The site on the protease synthase and sporulation negative regulatory protein PAI 1 from Blautia posed two chemical problems. A strand edge offered backbone groups for hydrogen bonding, while the neighboring helices mixed nonpolar patches with charged side chains that are costly to bury.

Target sequence: MNADITIRELTAEDYSEVSQGYQRLHKLHVEGRADIYKDMEQPLSLEEYVSMVQSREYITLAAESKEMFAGFLIAQRRTTPENPMLQRNTYFYIDALYVSDSYRRRGIGRALYTYLSGLAEEEKCSRIDLKVWDFNKDAVSFYKNMGFQMQCYNMEKRIKK

Starting minibinder, the first template: SRRRGEVKIFFPDLPDGTFILVPIPLPQGGVRLYYYFFDSALDQLLRLDEAEFEEHRAIIGADLEAALARTARDAEEANRQ

Predicted structure:
Amino acid sequence: MNADITIRELTAEDYSEVSQGYQRLHKLHVEGRADIYKDMEQPLSLEEYVSMVQSREYITLAAESKEMFAGFLIAQRRTTPENPMLQRNTYFYIDALYVSDSYRRRGIGRALYTYLSGLAEEEKCSRIDLKVWDFNKDAVSFYKNMGFQMQCYNMEKRIKK
Amino acid sequence: SRRRGEVKIFFPDLPDGTFILVPIPLPQGGVRLYYYFFDSALDQLLRLDEAEFEEHRAIIGADLEAALARTARDAEEANRQ
């Protein structure tokens, strides 16, 4: 029997936990592409965080297990711009999904994503989008298991100096 | 203690996968439940429509019914803020 996982909205009081998660996520990107990402102790400022939590354009979720903070998910509500070549769609874009190391493989990420998926259904979104770097194999595997498929390729060719 | 909009996700394990019951609070009050199944053999999250869910409900029995009732009750309490 799985224990309950509590999903709630993030608040300003969660900044310390979310900031630590952003730092860990940023460090992963620096390790994968130091030519693009600079090392940075505080990639998410308090001011940026409070702005997201207070915005109706953001979906900001915490997961708790046994009354302990276990992870978070931050997404944006988006609508395709008015453009005669484009269909009008409403969708979510996942900015960050983080599960603390102590709670890995306990279903926290799955609970956070599945809640977002239910919210997308209720809001009649056509899809959920995200971007994941190819080097992040664990995240790629996780999202494939959640039913994500490749939308497009963002490709590069490095130029030697 | 519970806060406004706080919900519990209850996901009973079965031999072939895990149900995930997602209560979404409605603006006018109340909740709507969405049903998912994580299939262990496929390693895939599946969205269940009502008919598919009812087939699983008929097989699974009292433990799922208790989980559904608890999930709905807890979500209604959280939504009444």
């Amino acid at each position: 029997m799985n224990a309950d996982i509590t999903i709630r909205e993030l608040t300003a009081e969660d900044y310390s936990e979310v900031s630590q998660g952003y730092q860990r996520l940023h460090k992963l990107h620096v390790e994968g592409r130091a030519d693009i990402y600079k090392d940075m102790e505080q990639p998410l400022s308090l001011e940026e965080y409070v702005s997201m939590v207070q915005s109706r354009e953001y979906i900001t979720l915490a997961a708790e297990s046994k009354e302990m903070f276990a992870g978070f998910l931050i997404a944006q509500r988006r609508t395709t711009p008015e453009n005669p070549m484009l269909q009008r769609n409403t969708y979510f874009y996942i900015d960050a999904l983080y599960v603390s190391d102590s709670y890995r493989r306990r279903g926290i990420g799955r609970a956070l994503y599945t809640y977002l998926s239910g919210l997308a259904e209720e809001e009649k979104c056509s899809r959920i989008d995200l971007k994941v770097w190819d080097f992040n194999k664990d995240a790629v595997s996780f999202y494939k298991n959640m039913g994500f498929q490749m939308q497009c390729y963002n490709m590069e060719k490095r130029i030697k100096k | 203690s519970r806060r406004r909009g706080e919900v519990k996700i209850f996901f009973p394990d079965l031999p072939d996968g895990t149900f995930i019951l997602v209560p979404i609070p409605l603006p006018q009050g109340g909740v709507r439940l969405y049903y998912y199944f994580f299939d262990s053999a496929l390693d895939q999250l599946l969205r269940l429509d009502e008919a598919e869910f009812e087939e699983h409900r008929a097989i699974i029995g009292a433990d799922l019914e208790a989980a559904l009732a608890r999930t709905a009750r807890d979500a209604e309490e959280a939504n009444r803020q």

All structures and outcomes came from computational prediction, and none was verified by experiment.

## Variant 1

Binder glycine 5 to serine accompanied glutamate 6 to tyrosine. Gly5 had grazed target Ile7; Glu6 had rested on target Thr6 and Arg8, near the like-charged Glu64. The pair was predicted to be severely damaging and was discarded. No reliable pose emerged, leaving the cause open.

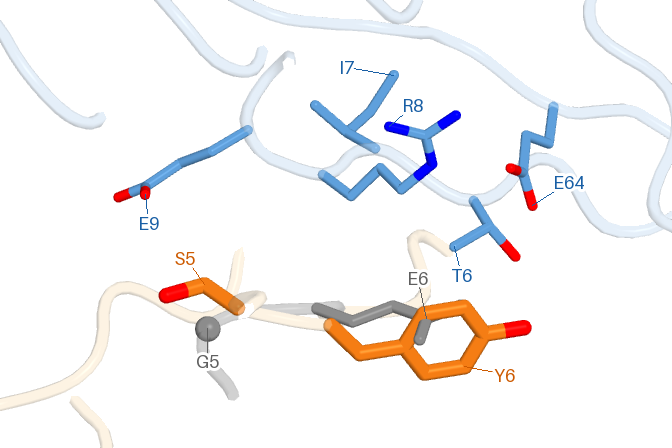
Glutamate 6 to tyrosine and glycine 5 to serine near target Thr6, Ile7, Arg8 and Glu64, with old side chains gray, new ones orange and target residues blue. Only one of the repeated predictions is pictured each time, with dashes for its possible hydrogen bonds; the text follows the consensus of the predictions, so the two can differ.

## Variant 2

Binder phenylalanine 11 to histidine came with aspartate 13 to histidine. Both original residues had hydrogen-bonded to target Asn2, and Phe11 had also contacted Ile5. Predicted binding weakened sharply, so the template stayed. The complex could not be modelled confidently, but polar histidine may have suited Ile5 poorly.

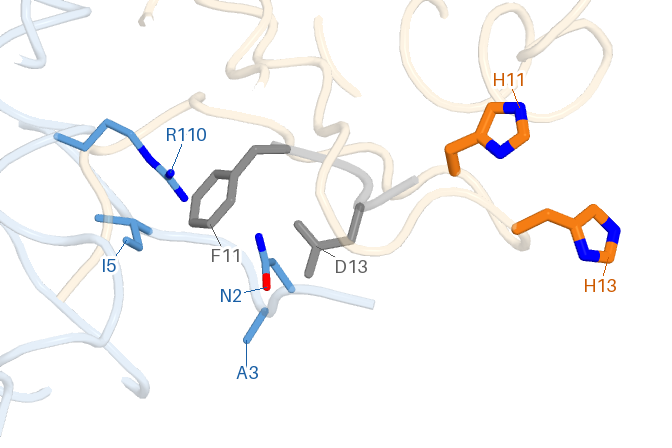
Phenylalanine 11 to histidine and aspartate 13 to histidine, overlaid on the template pose near target Asn2 and Ile5.

## Variant 3

Binder phenylalanine 11 to leucine was paired with tyrosine 34 to phenylalanine. Phe11 had lain against target Asn2 and Ile5; Tyr34 had covered target Gly118, Glu121 and Glu122, hydrogen-bonding to the last. This variant was predicted to strengthen binding greatly and became the template. Leu11 met target Ile5 and Ala111, while Phe34 kept Gly118 and Glu121. Better nonpolar fit at either position may have outweighed the lost hydrogen bonds.

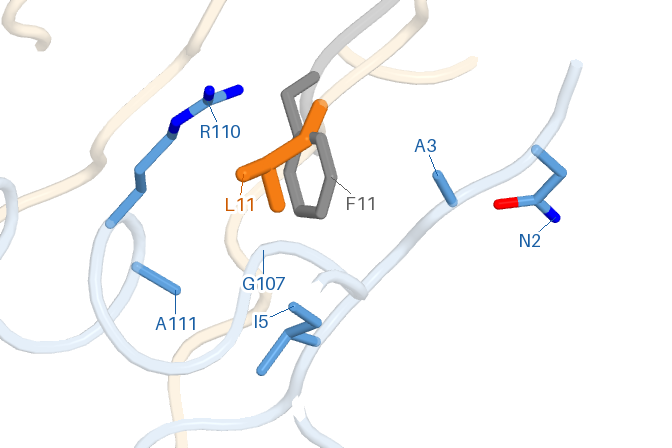
Phenylalanine 11 to leucine beside target Asn2, Ile5 and Ala111.

## Variant 4

The binder changes were aspartate 43 to threonine and arginine 70 to phenylalanine. Asp43 had brushed target Asn145, and Arg70 had formed a salt bridge with target Asp4. Together they were predicted to be highly damaging and were dropped. No dependable pose resulted; depriving Asp4 of a cationic partner was one plausible cause.

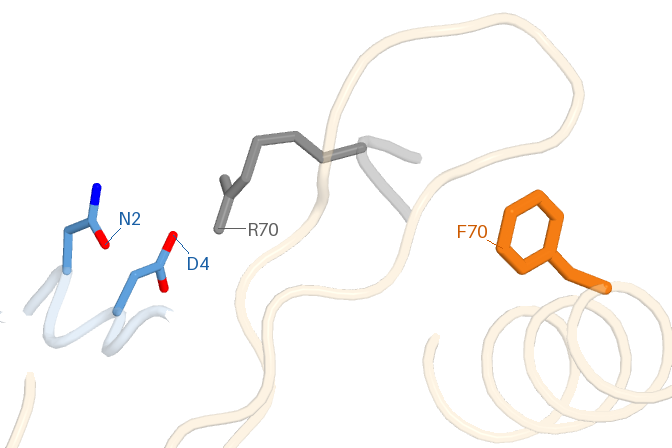
Arginine 70 to phenylalanine, overlaid on the template pose near target Asn2 and Asp4.

## Variant 5

Binder phenylalanine 10 to tyrosine joined tyrosine 36 to arginine. Phe10 had skimmed target Asn2 and Asp4, whereas Tyr36 had lain on target Thr114 and Ser117, hydrogen-bonding to Ser117 and the Gly118 backbone. A large predicted loss of binding left the template in place. The pose was uncertain, but flexible, charged arginine perhaps replaced the flat phenol poorly.

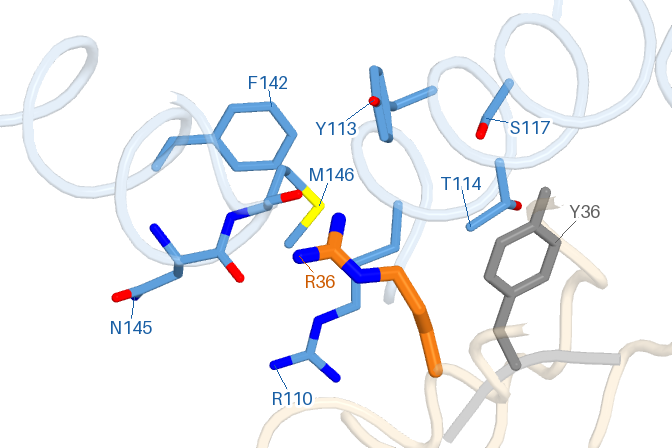
Tyrosine 36 to arginine, overlaid on the template pose near target Arg110, Thr114 and Ser117.

## Variant 6

Binder glutamine 44 to arginine was combined with threonine 71 to isoleucine. Gln44 had hydrogen-bonded to the backbone of target Lys144; Thr71 had made no lasting target contact. The combination was predicted to be advantageous and became the template. Arg44 kept that bond and added packing on target Asn145, possibly through its longer chain. Ile71 made no lasting contact either, although an indirect contribution remained possible.

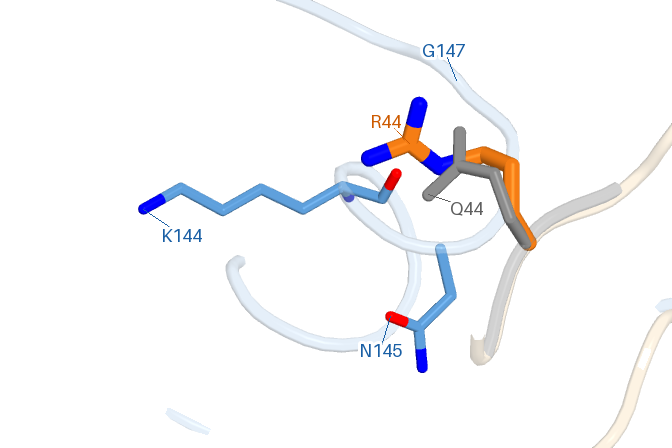
Glutamine 44 to arginine beside target Lys144 and Asn145.

## Variant 7

Binder isoleucine 20 to threonine came with phenylalanine 38 to tyrosine. Ile20 had contacted target Arg110 and Thr114, and Phe38 had met target Arg110, Asn145 and Met146. The changes were predicted to weaken binding markedly and were not kept. No trustworthy pose was obtained, but each introduced a hydroxyl where nonpolar packing may have been needed.

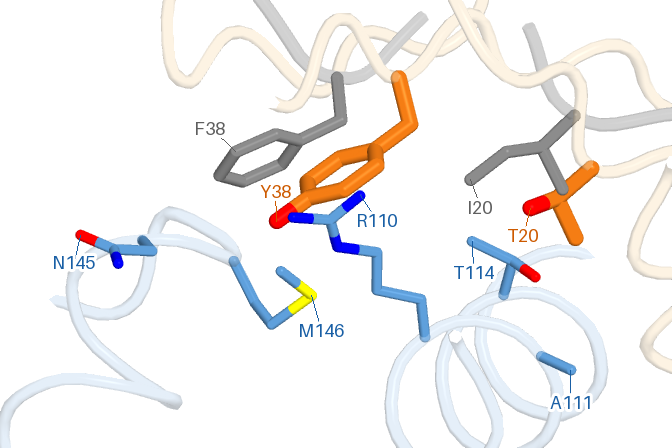
Phenylalanine 38 to tyrosine and isoleucine 20 to threonine, overlaid on the template pose near target Arg110, Thr114 and Met146.

## Variant 8

Binder isoleucine 9 to valine accompanied proline 12 to phenylalanine. Ile9 had paired with the backbone of target Ile5 and touched Ile7 and Ala111; Pro12 had grazed target Ala3. Predicted binding strengthened, making this the template. Val9 retained the pairing and Ala111, Phe12 met target Asn2, and binder Lys8 regained a salt bridge with target Asp4. Removing proline or trimming position 9 may have seated the strand better.

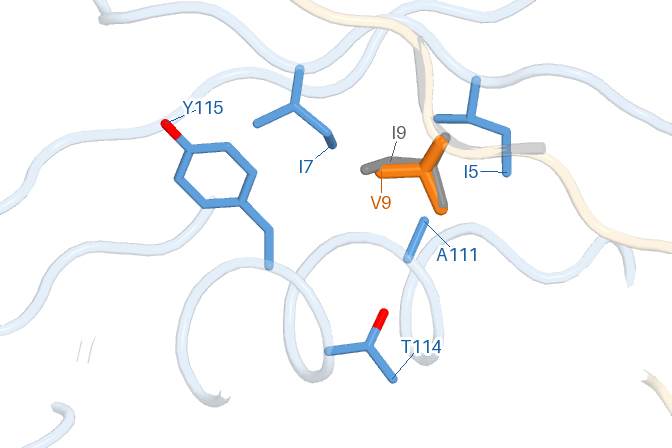
Isoleucine 9 to valine among target Ile5, Ile7 and Ala111.

## Variant 9

Binder leucine 11 to arginine was tested with phenylalanine 34 to glutamine. Leu11 had paired with the backbone of target Ala3 and rested on Ile5; Phe34 had covered target Gly118 and Glu121. The variant, predicted to be strongly damaging, was set aside. Arg11 paired with target Asn2 instead and hydrogen-bonded to the Ala3 and Arg106 backbones, while Gln34 kept the ring's neighbors. The new bonds may not have repaid the cost of burying polar groups.

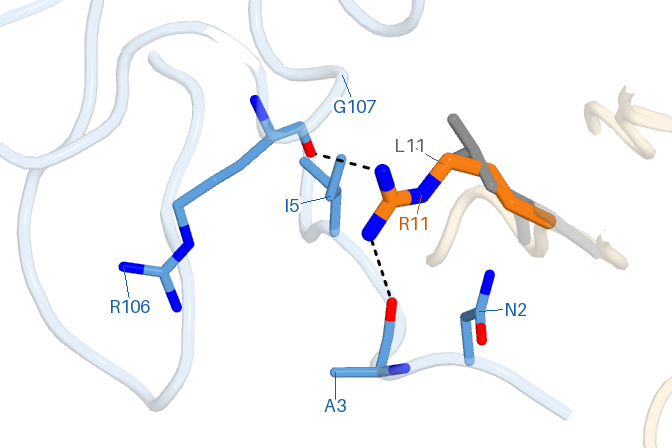
Leucine 11 to arginine near target Asn2, Ala3, Ile5 and Arg106.

## Variant 10

Binder leucine 26 to valine joined leucine 45 to tryptophan. Leu26 had contacted target Glu122; Leu45 had nestled against target Tyr113, Thr114 and Met146, with a backbone bond to Asn145. Binding was predicted to weaken substantially, and the template stood. Val26 scarcely reached Glu122. Trp45 kept the packing but lost the backbone bond, as binder Arg44 lost its bond to target Lys144, suggesting that the indole pushed the strand away.

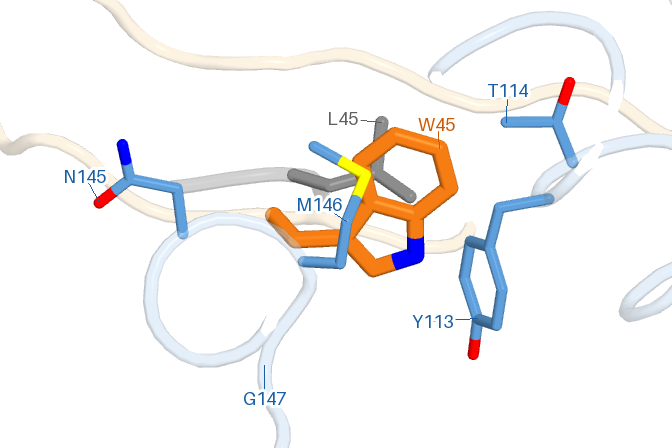
Leucine 45 to tryptophan against target Tyr113, Thr114, Asn145 and Met146.

## Variant 11

Binder proline 25 to arginine was paired with leucine 26 to threonine. Pro25 had touched target Tyr115, and Leu26 target Glu122. The pair was predicted to be tolerated, with no clear gain, and was not adopted. Arg25 found no stable partner and Thr26 only brushed Glu122, so both original contacts appeared dispensable.

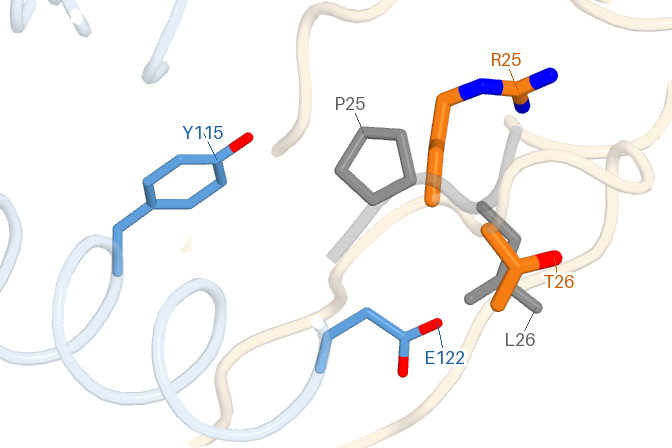
Leucine 26 to threonine and proline 25 to arginine near target Tyr115 and Glu122.

## Variant 12

The binder changes were leucine 11 to methionine and valine 22 to isoleucine. Leu11 had engaged target Ala3 and Ile5, and Val22 target Thr114 and Tyr115. A steep drop in predicted binding ruled out the pair. Met11 left Ile5 for target Gly107, Arg110 and Ala111, and its backbone pairing moved to Asn2. Ile22 kept valine's partners, but binder Ile20 lost target Thr114. Either larger-reaching side chain may have disturbed a close fit.

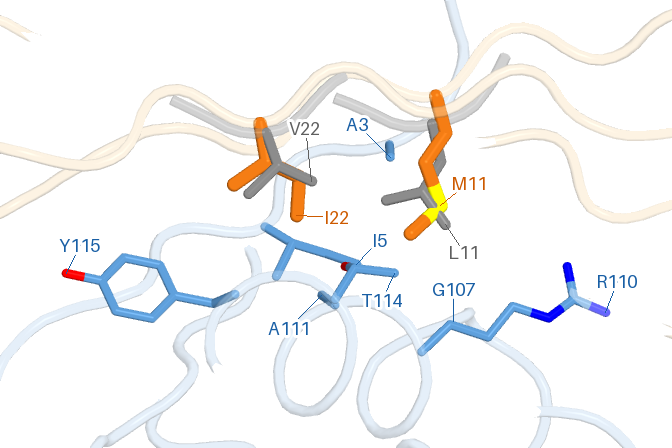
Leucine 11 to methionine and valine 22 to isoleucine near target Ile5, Ala111, Thr114 and Tyr115.

## Variant 13

Binder phenylalanine 34 to leucine came with arginine 44 to phenylalanine. Phe34 had spanned target Gly118 and Glu121; Arg44 had bonded to the backbone of target Lys144 and touched Asn145. The variant was predicted to be damaging and was not retained. Leu34 reached only Gly118, and Phe44 lay on target Asn145 and Gly147 without the hydrogen bond. Reduced coverage or the missing donor could have been responsible.

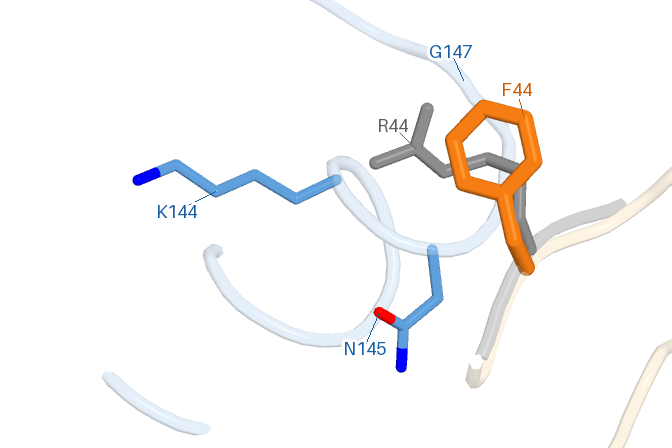
Arginine 44 to phenylalanine beside target Lys144, Asn145 and Gly147.

## Variant 14

Binder leucine 11 to methionine was combined with isoleucine 24 to lysine. Leu11 had engaged target Ala3 and Ile5, and Ile24 target Tyr115, Gly118 and Leu119. These changes were predicted to weaken binding greatly, so the template remained. Met11 kept leucine's partners and added target Gly107, Arg110 and Ala111, whereas Lys24 retained only Tyr115. Charge on this nonpolar patch was a likely cost, though methionine may have contributed.

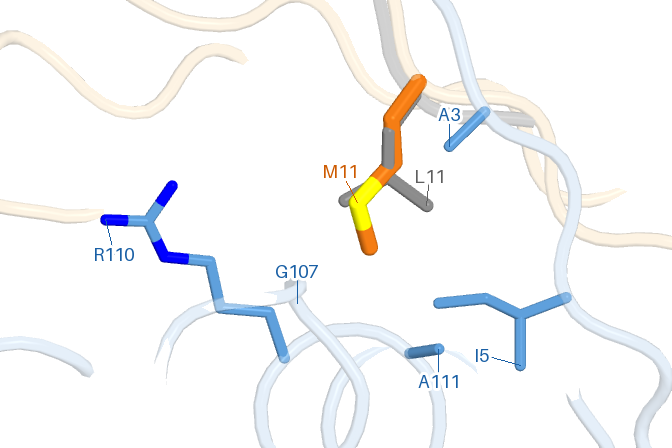
Leucine 11 to methionine among target Ala3, Ile5, Arg110 and Ala111.

## Variant 15

Binder arginine 32 to lysine accompanied aspartate 63 to glycine. Arg32 had formed a salt bridge with target Glu122, and Asp63 a hydrogen bond with target Asn2. Predicted binding was essentially unchanged, and the template was kept. Lys32 preserved the bridge and Gly63 lost contact, suggesting that either cation served and that the Asn2 bond mattered little.

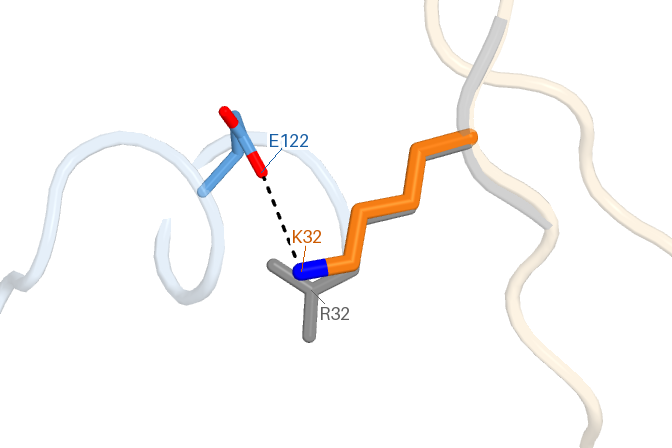
Arginine 32 to lysine beside target Glu122.

## Final design and target preferences

Variant 8, carrying Val9, Leu11, Phe12, Phe34, Arg44 and Ile71, was the best design, with a confidently modelled interface and far stronger predicted binding than the start.

Final sequence: SRRRGEVKVFLFDLPDGTFILVPIPLPQGGVRLFYYFFDSALDRLLRLDEAEFEEHRAIIGADLEAALARIARDAEEANRQ

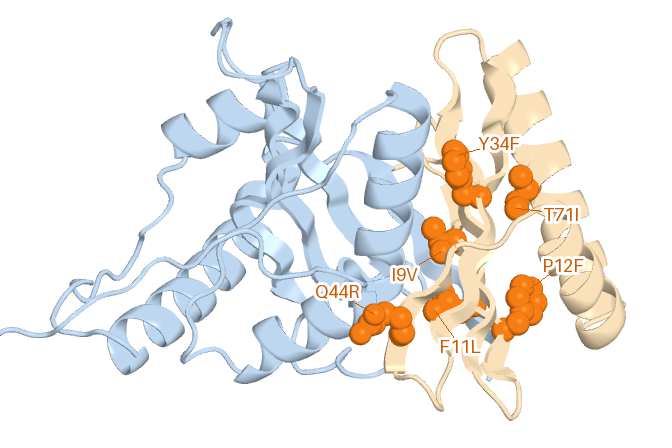
The final complex, with the target pale blue, the binder pale orange and side chains differing from the start as orange spheres.

Because changes came in pairs, preferences at single positions remained inferences. The predictions favored a binder strand pairing through Val7, Val9, Leu11 and Asp13 with target Ile7, Ile5, Ala3 and Met1, with leucine at position 11 and the cations Lys8 and Arg70 beside target Asp4.

Against the target helices, they favored aliphatic binder residues at 20, 22, 24 and 45, phenylalanine at 34 and 38, and tyrosine at 36. Binder position 44 appeared to need a hydrogen-bond donor for the target Lys144 backbone, while positions 25, 26 and 63 were permissive and 32 accepted lysine or arginine. The predictions argued against polar or charged replacements in the nonpolar contacts, methionine at binder position 11, and bulk at 45 that disrupted backbone pairing with target Asn145.